# Editing a minibinder against an archaeal YkgJ family protein

The target was a YkgJ family cysteine cluster protein from a Candidatus Woesearchaeota archaeon, and the sequence used may represent just one domain of it.

Target sequence: MNIQQIASKARNSISNYCINECHAYCCRKGYLILNEEELNLLTQDKRKELEDREFIKQQEGNKFSLNFSNHLGSCPQLNDSKCMIHKNPKRPLTCEKFPIFVDEEKKEIRLSPRCFAVKENKLFPYTHKFLELGFKVNEDYF

The binding site lay toward the target's C-terminus. It included a helical stretch bearing F124, H128 and L131, a polar area around K119 and N121, and a strand at V137 and N138 leading into a tail containing E139, Y141 and F142.

The starting design was a helical minibinder of 75 residues: MSKRFRIFLEYFLLNLKRYFYENGLSRREFERAYRRIAKKAEGMTMREFLEWIRREMSEDIRRLAEKVLRLMEEA

Folding the sequences together gives this model.
Amino acid sequence: MNIQQIASKARNSISNYCINECHAYCCRKGYLILNEEELNLLTQDKRKELEDREFIKQQEGNKFSLNFSNHLGSCPQLNDSKCMIHKNPKRPLTCEKFPIFVDEEKKEIRLSPRCFAVKENKLFPYTHKFLELGFKVNEDYF
Amino acid sequence: MSKRFRIFLEYFLLNLKRYFYENGLSRREFERAYRRIAKKAEGMTMREFLEWIRREMSEDIRRLAEKVLRLMEEA
């Protein structure tokens, strides 16, 4: 089993926790940096509304932030604690890889501190495998 | 250092980093703790290191070490 298959299994292993325990907190209160194609996929016909409500801000280059962390709304693709575009091949890469980001060149795994499953060490059975393979594991705090 | 000890130490230090951040401690403070712990671990077995943690560290840090040990036993 290759490194990417292990990471994919790790992401799938917390699906029940995400739905039933944390209720997709990262989709409800998340902060995403997106290109325009990804932004349009997530927002669709609601893009103007979300811009007017300051959920969306333009960043450097052709990037946009989509931020629900301080607002009463949540990601438009969230339905009943599930992502409606989960299987869409154009799904934002960050959403696909969250909460485990693999850098095979540097032999590093980065875990997102925004995910409650990471904080609760629910991924340890899989990070244990990465550590056995000589990977470093880090969380980006400081 | 054994493979088991290296894995324990890596995950213990990850949880310690989380602890420092959550308690408002600085990056510099974590880096000093990291270096002290890494240096101690170099000269010890895992058993000796755990005894050192129990003797020298706060209750919160001892709990972090115990949590990591439980995770490894369940894995």

Binder helix 1 ran along the site, helix 2 met target F142, and helix 4 lay against target F124. Nothing was tested at the bench: all structures and effects on binding were computed. In each round a script edited the best design so far, called the incumbent, and the variant was compared with it.

## Round 1: L25N

The edit L25N put a small amide in place of a binder loop leucine that only grazed target F142. Predicted binding was essentially unchanged. Asparagine made the same marginal contact, which suggested that little depended on a hydrophobic side chain here. The starting design remained the incumbent.

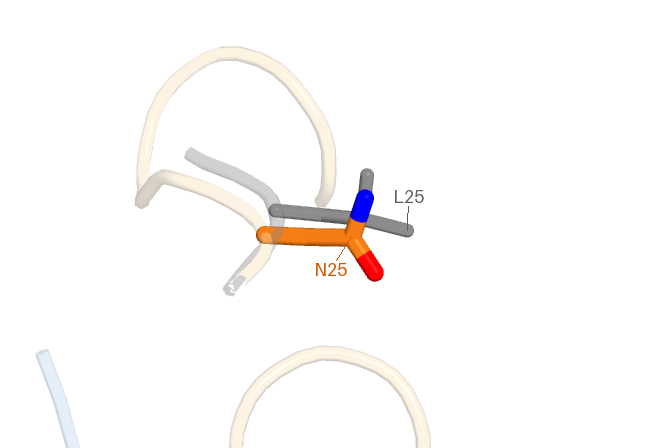
L25N is shown with no target residue near enough to draw; in all close-ups the old side chain is gray, the new one orange and target residues blue. These views use one predicted model apiece and draw its polar contacts as dashes; the text follows the consensus of the predictions, so the two can differ.

## Round 2: L14N

Binder L14, on helix 1, packed against target V137, N138 and E139 before the edit L14N. The variant was inferior by the score and was dropped. The model could not place it confidently on the target, so its contacts were unknown. Asparagine is close to leucine in size, but burying its amide is costly without hydrogen-bond partners, and this patch probably preferred a nonpolar group.

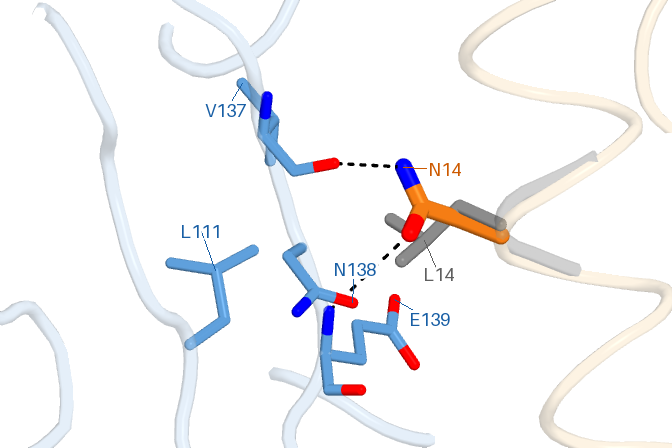
L14N is shown with target L111, V137, N138 and E139.

## Round 3: E22D and L25K

E22D shortened a helix 1 glutamate that lay at the fringe of target K119, while L25K replaced the loop leucine that brushed target F142. The pair was expected to enhance affinity, and the variant became the incumbent.

Binder D22 formed a salt bridge with K119, whereas K25 stayed as peripheral as the leucine had been. The shorter acid may have held its charge in a better position to meet the lysine. That was a plausible explanation, but neither edit was tried alone, so the gain belonged to the pair.

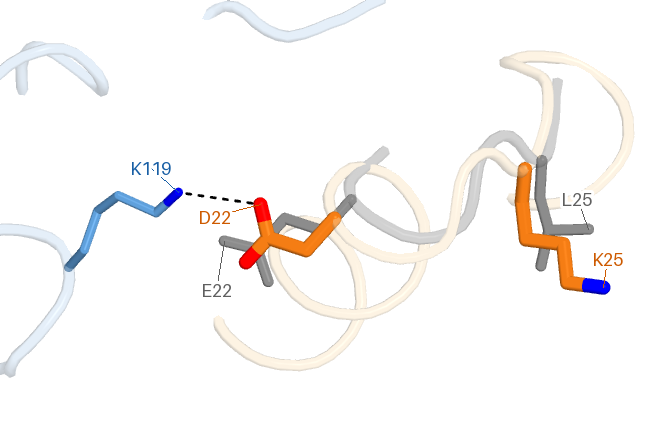
E22D and L25K are shown with target K119.

## Round 4: I7M and L71E

This round combined I7M, where the helix 1 isoleucine packed on target L131 and E132, with L71E, where the helix 4 leucine rested on target N121 and F124. Predicted binding was much weaker, and both edits were discarded.

No reliable pose emerged. Glutamate would have brought a charge against an aromatic ring, and methionine would have replaced a branched side chain with a more flexible one. Either or both could have been responsible.

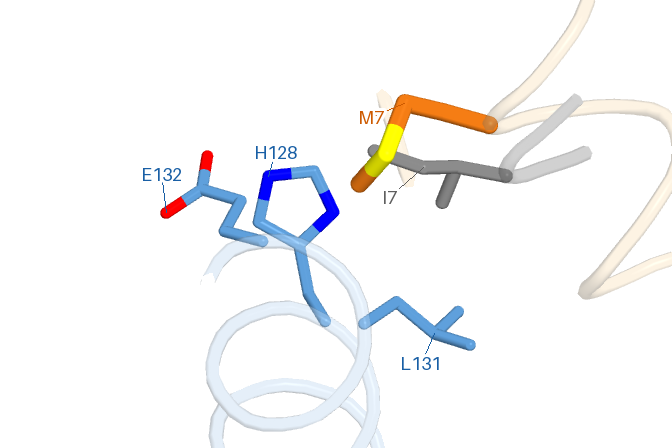
I7M is shown with target H128, L131 and E132.

## Round 5: S26T

S26T added a methyl group to a binder loop serine that made only glancing contact with target F142. The score could hardly separate the variant from the incumbent, which stayed in place. Threonine also just skimmed F142, so the extra carbon apparently found little to pack against.

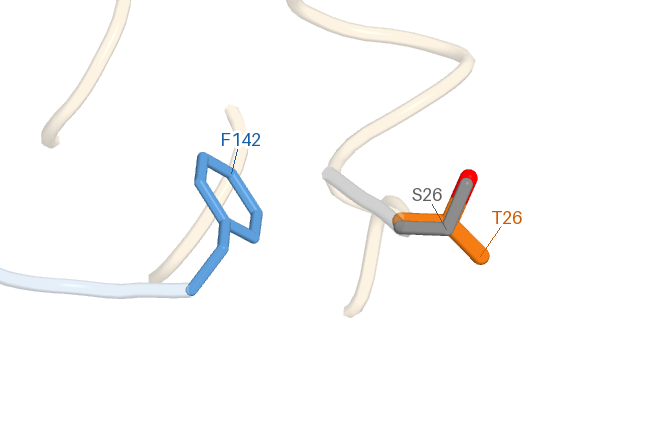
S26T is shown with target F142.

## Round 6: R18E

R18E reversed a charge on binder helix 1. The arginine had hydrogen-bonded to target N121 and the backbone of V118, packed on E139 and Y141, and formed a salt bridge with E139. The edit was computed to be strongly unfavorable and was not kept.

The variant had no dependable pose. A likely reason was that glutamate filled less of the space and placed a negative charge near target E139, turning attraction into repulsion.

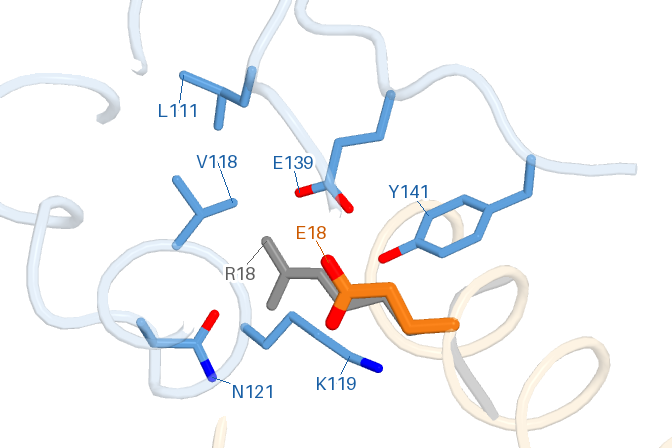
R18E, laid onto the earlier design's pose, is shown with target L111, V118, K119, N121, E139 and Y141.

## Round 7: A75V

The binder's C-terminal alanine, just beyond helix 4, touched target F124 and H128. With A75V, predicted binding became much stronger, and this variant took over as the incumbent.

Valine kept those contacts and also reached target P125. Its branched side chain probably covered the nonpolar surface of the phenylalanine and proline rings more fully. Elsewhere, binder E10 lost its hydrogen bond to the backbone of target V137, a loss the design evidently tolerated.

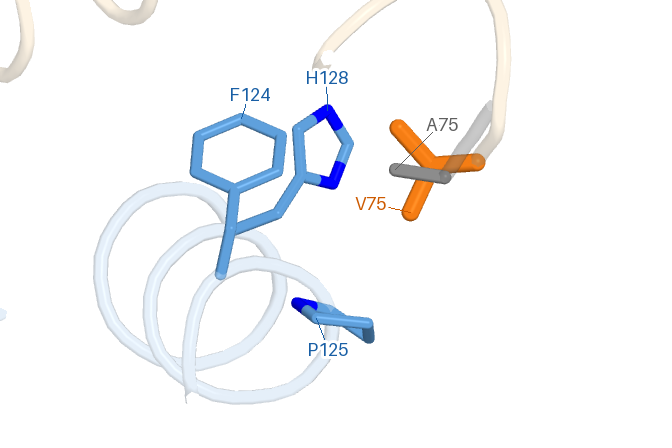
A75V is shown with target F124, P125 and H128.

## Round 8: K40A

K40A trimmed a lysine on binder helix 2 that had no persistent contact with the target. The variant was far inferior by the score, so the lysine stayed.

Alanine made no stable contact either, and binder Y11 even gained packing on target L131. The contacts did not explain the result. An effect on the binder's fold or overall charge was possible but unproven.

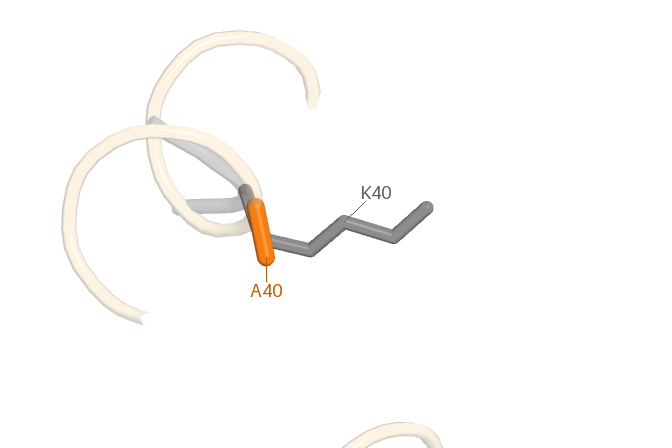
K40A is shown with no target residue close enough to be drawn.

## Round 9: R18G and L71F

R18G removed the binder side chain that engaged target V118, K119, N121, E139 and Y141, and L71F put a ring in place of the leucine on target N121 and F124. Together they were expected to reduce affinity sharply, and neither was carried forward.

The model did not settle on a convincing complex. Glycine would have left a gap and can destabilize a helix, while phenylalanine may have crowded its neighbors. The effects could not be separated.

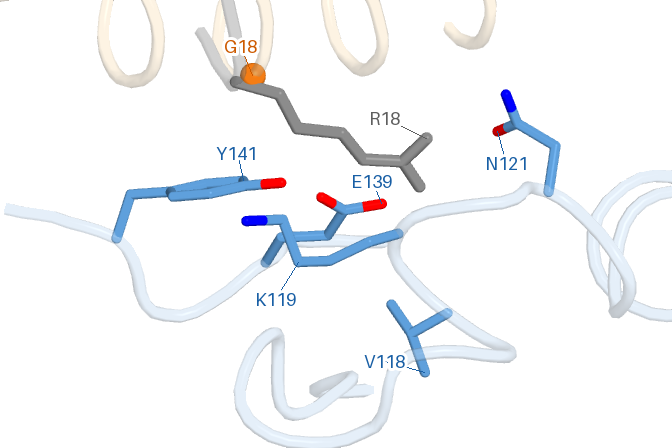
R18G is shown with target V118, K119, N121, E139 and Y141.

## Round 10: R18D

R18D placed a short acid where the binder's arginine paired with target E139 and hydrogen-bonded to N121 and the backbones of V118 and K119. Predicted binding was far weaker, leaving the incumbent unchanged.

Again the pose was uncertain. Like glutamate, aspartate gave up bulk and brought a negative charge toward E139, which supported the same interpretation.

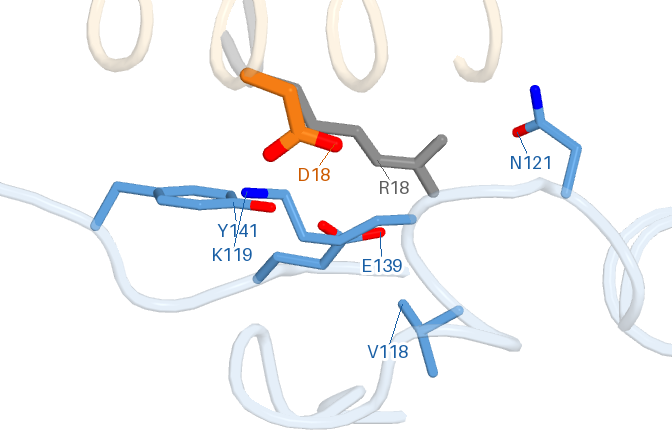
R18D, laid onto the earlier design's pose, is shown with target V118, K119, N121, E139 and Y141.

## Round 11: L71A

L71A cut back the helix 4 leucine that packed on target N121 and F124. This was computed to be highly unfavorable, and the edit was set aside.

Alanine still touched F124 but no longer reached N121. Binder Y11 lost its packing on target T127 and moved its hydrogen bond from N121 to T127. Binder I7 gained contact with F124, and binder K67 formed a salt bridge with target E120. These new contacts apparently could not make up for the leucine's close fit.

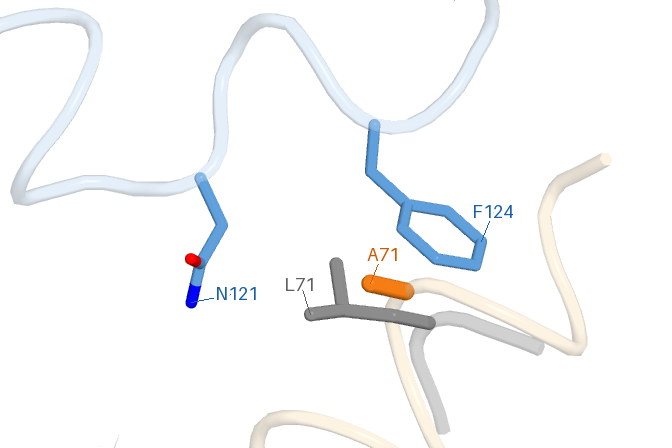
L71A is shown with target N121 and F124.

## Round 12: R18F and F20M

R18F substituted an aromatic ring for the binder arginine and its polar network around target N121 and E139. F20M changed a helix 1 residue lying at the edge of target F142. The combination was computed to be roughly neutral, and the incumbent was retained.

F18 packed on target P113, V118 and K119, while M20 had no lasting contact. Binder E10 gained packing on target K136 and a hydrogen bond to the V137 backbone. Binder Y11 switched its hydrogen bond from N121 to T127, and L14 lost contact with N138 and E139. Arginine was therefore replaceable, at least alongside F20M, perhaps because a large uncharged ring offered packing in exchange for the polar bonds.

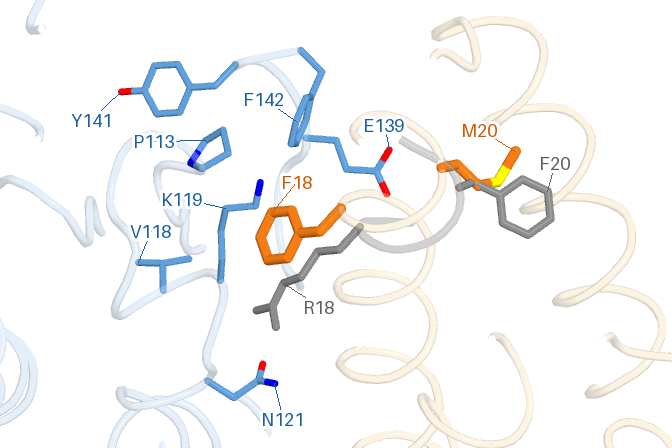
R18F and F20M are shown with target P113, V118, K119, N121, E139, Y141 and F142.

## Round 13: Y21Q

Binder Y21, on helix 1, lay against the target's aromatic pair Y141 and F142. The edit Y21Q was expected to reduce affinity greatly and was rejected.

Glutamine still packed on F142 and hydrogen-bonded to the Y141 backbone. Binder F20 gained packing on F142, and E10 regained its bond to the V137 backbone. However, binder K17 and R18 both lost their packing on Y141, and R18 lost its bond to the K119 backbone. The tyrosine ring had probably provided a broad contact surface that also supported its neighbors.

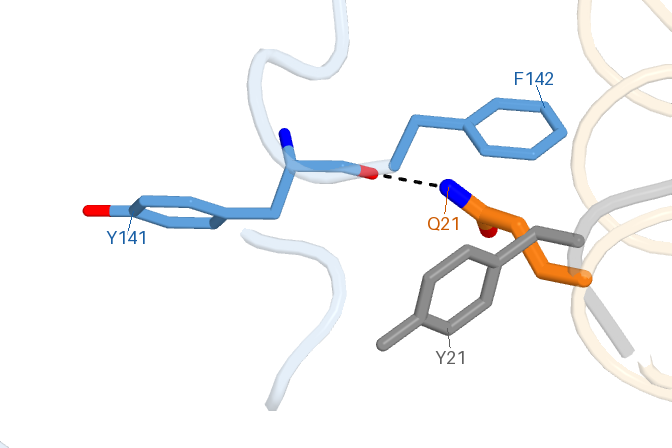
Y21Q is shown with target Y141 and F142.

## Round 14: L71M

L71M exchanged the binder leucine on target N121 and F124 for an unbranched residue of similar size. By the score, the variant was greatly inferior, and leucine was kept.

Methionine packed on the same target residues, so the contacts gave no explanation. Taken with L71A, the result suggested that leucine's particular shape mattered in addition to its hydrophobicity.

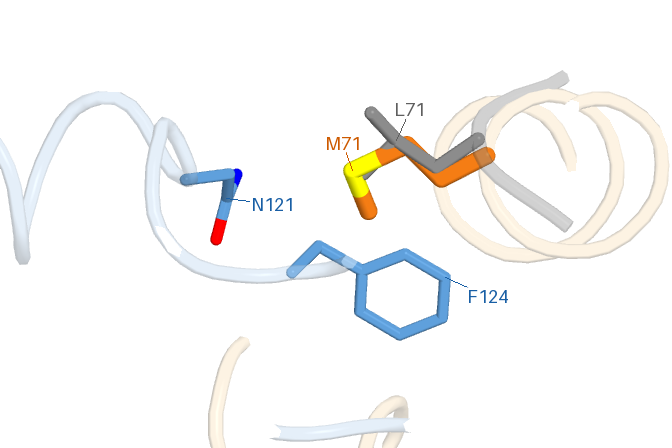
L71M is shown with target N121 and F124.

## Round 15: I7A

In the incumbent, binder I7 packed on target H128, L131 and E132, and I7A reduced it to a methyl group. Predicted binding weakened severely, so the edit went no further.

The variant could not be positioned with confidence. Alanine was probably too small to cover this face of the target helix, depriving that end of helix 1 of a hydrophobic anchor.

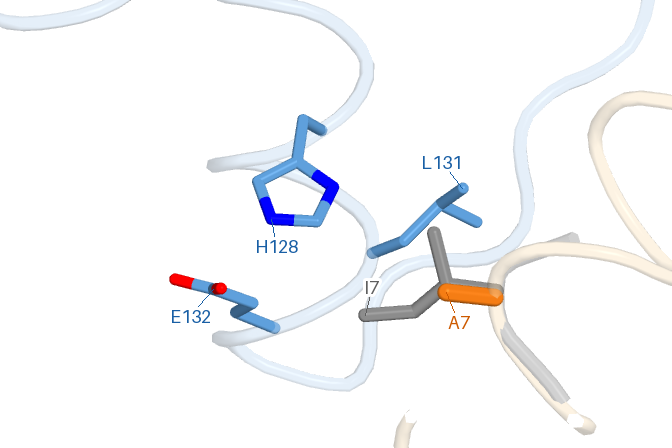
I7A is shown with target H128, L131 and E132.

## Round 16: Y11H

Y11H introduced a smaller ring on binder helix 1, where tyrosine had hydrogen-bonded to target N121 and packed on N121, F124 and T127. The variant was superior by the score and became the incumbent.

Histidine left N121, packed on F124, T127, H128 and L131, and hydrogen-bonded to H128. Binder L14 gained packing on target V137, V68 on F124 and M72 on H128, although R18 lost its bond to the K119 backbone. The compact ring may have let the helices sit closer while supplying a polar partner for H128.

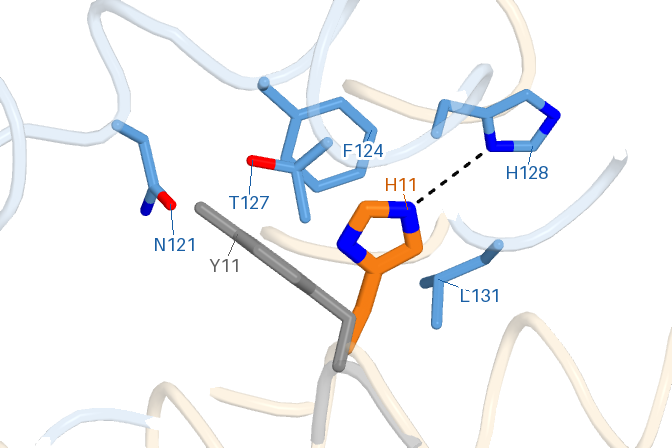
Y11H is shown with target N121, F124, T127, H128 and L131.

## Round 17: Y21S

Y21S replaced the binder tyrosine on target Y141 and F142 with a small hydroxyl-bearing residue. The change was computed to be very unfavorable and was not adopted.

Serine still touched both rings. Binder L14 gained target L131 but lost E139, I7 lost L131, and N15 lost its hydrogen bond to N121. Binder R18 gained packing on N121 and recovered its bond to the K119 backbone. As with glutamine, the likely problem was the missing aromatic surface, since serine could touch the same residues while covering much less of them.

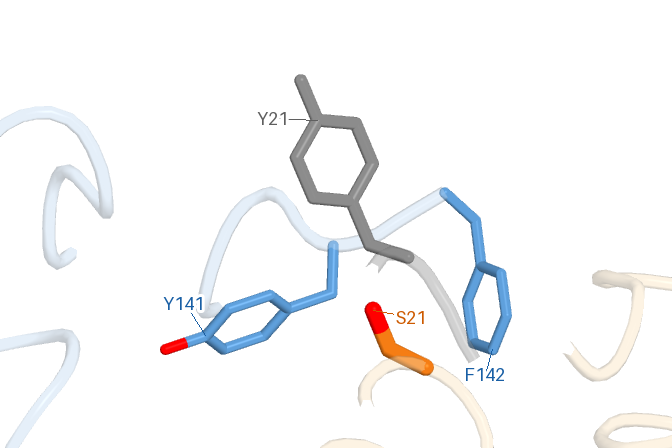
Y21S is shown with target Y141 and F142.

## The resulting design

The best design overall came from round 16 and carried Y11H, E22D, L25K and A75V. It was far superior to the start by the score, and its interface was predicted with confidence.

Final sequence: MSKRFRIFLEHFLLNLKRYFYDNGKSRREFERAYRRIAKKAEGMTMREFLEWIRREMSEDIRRLAEKVLRLMEEV

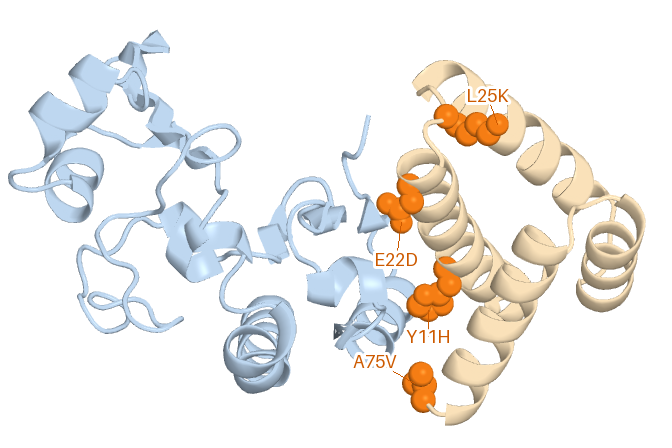
The whole final complex is shown with the target pale blue, the binder pale orange and the side chains that differ from the start as orange spheres.

## What this target wants from a binder

Along the target surface from F124 to E132, the predictions favored closely fitted side chains: isoleucine at binder position 7, histidine at 11, leucine at 71 and valine at 75. Toward the target's tail, they favored a nonpolar leucine at binder position 14 against the V137 strand, and an aromatic tyrosine at 21 against Y141 and F142.

Between those patches, binder position 18 appeared to need a large side chain that was not acidic. Arginine paired with target E139, and phenylalanine scored similarly when accompanied by F20M. Aspartate at binder position 22 met target K119, although its predicted benefit was seen only together with L25K. Binder loop positions 25 and 26 tolerated the substitutions tried.

The predictions argued against acids at binder position 18, asparagine at 14, shrinking the side chains at 7, 21 or 71, and even the conservative methionine at 71. They also favored keeping binder K40, despite its lack of a steady contact with the target.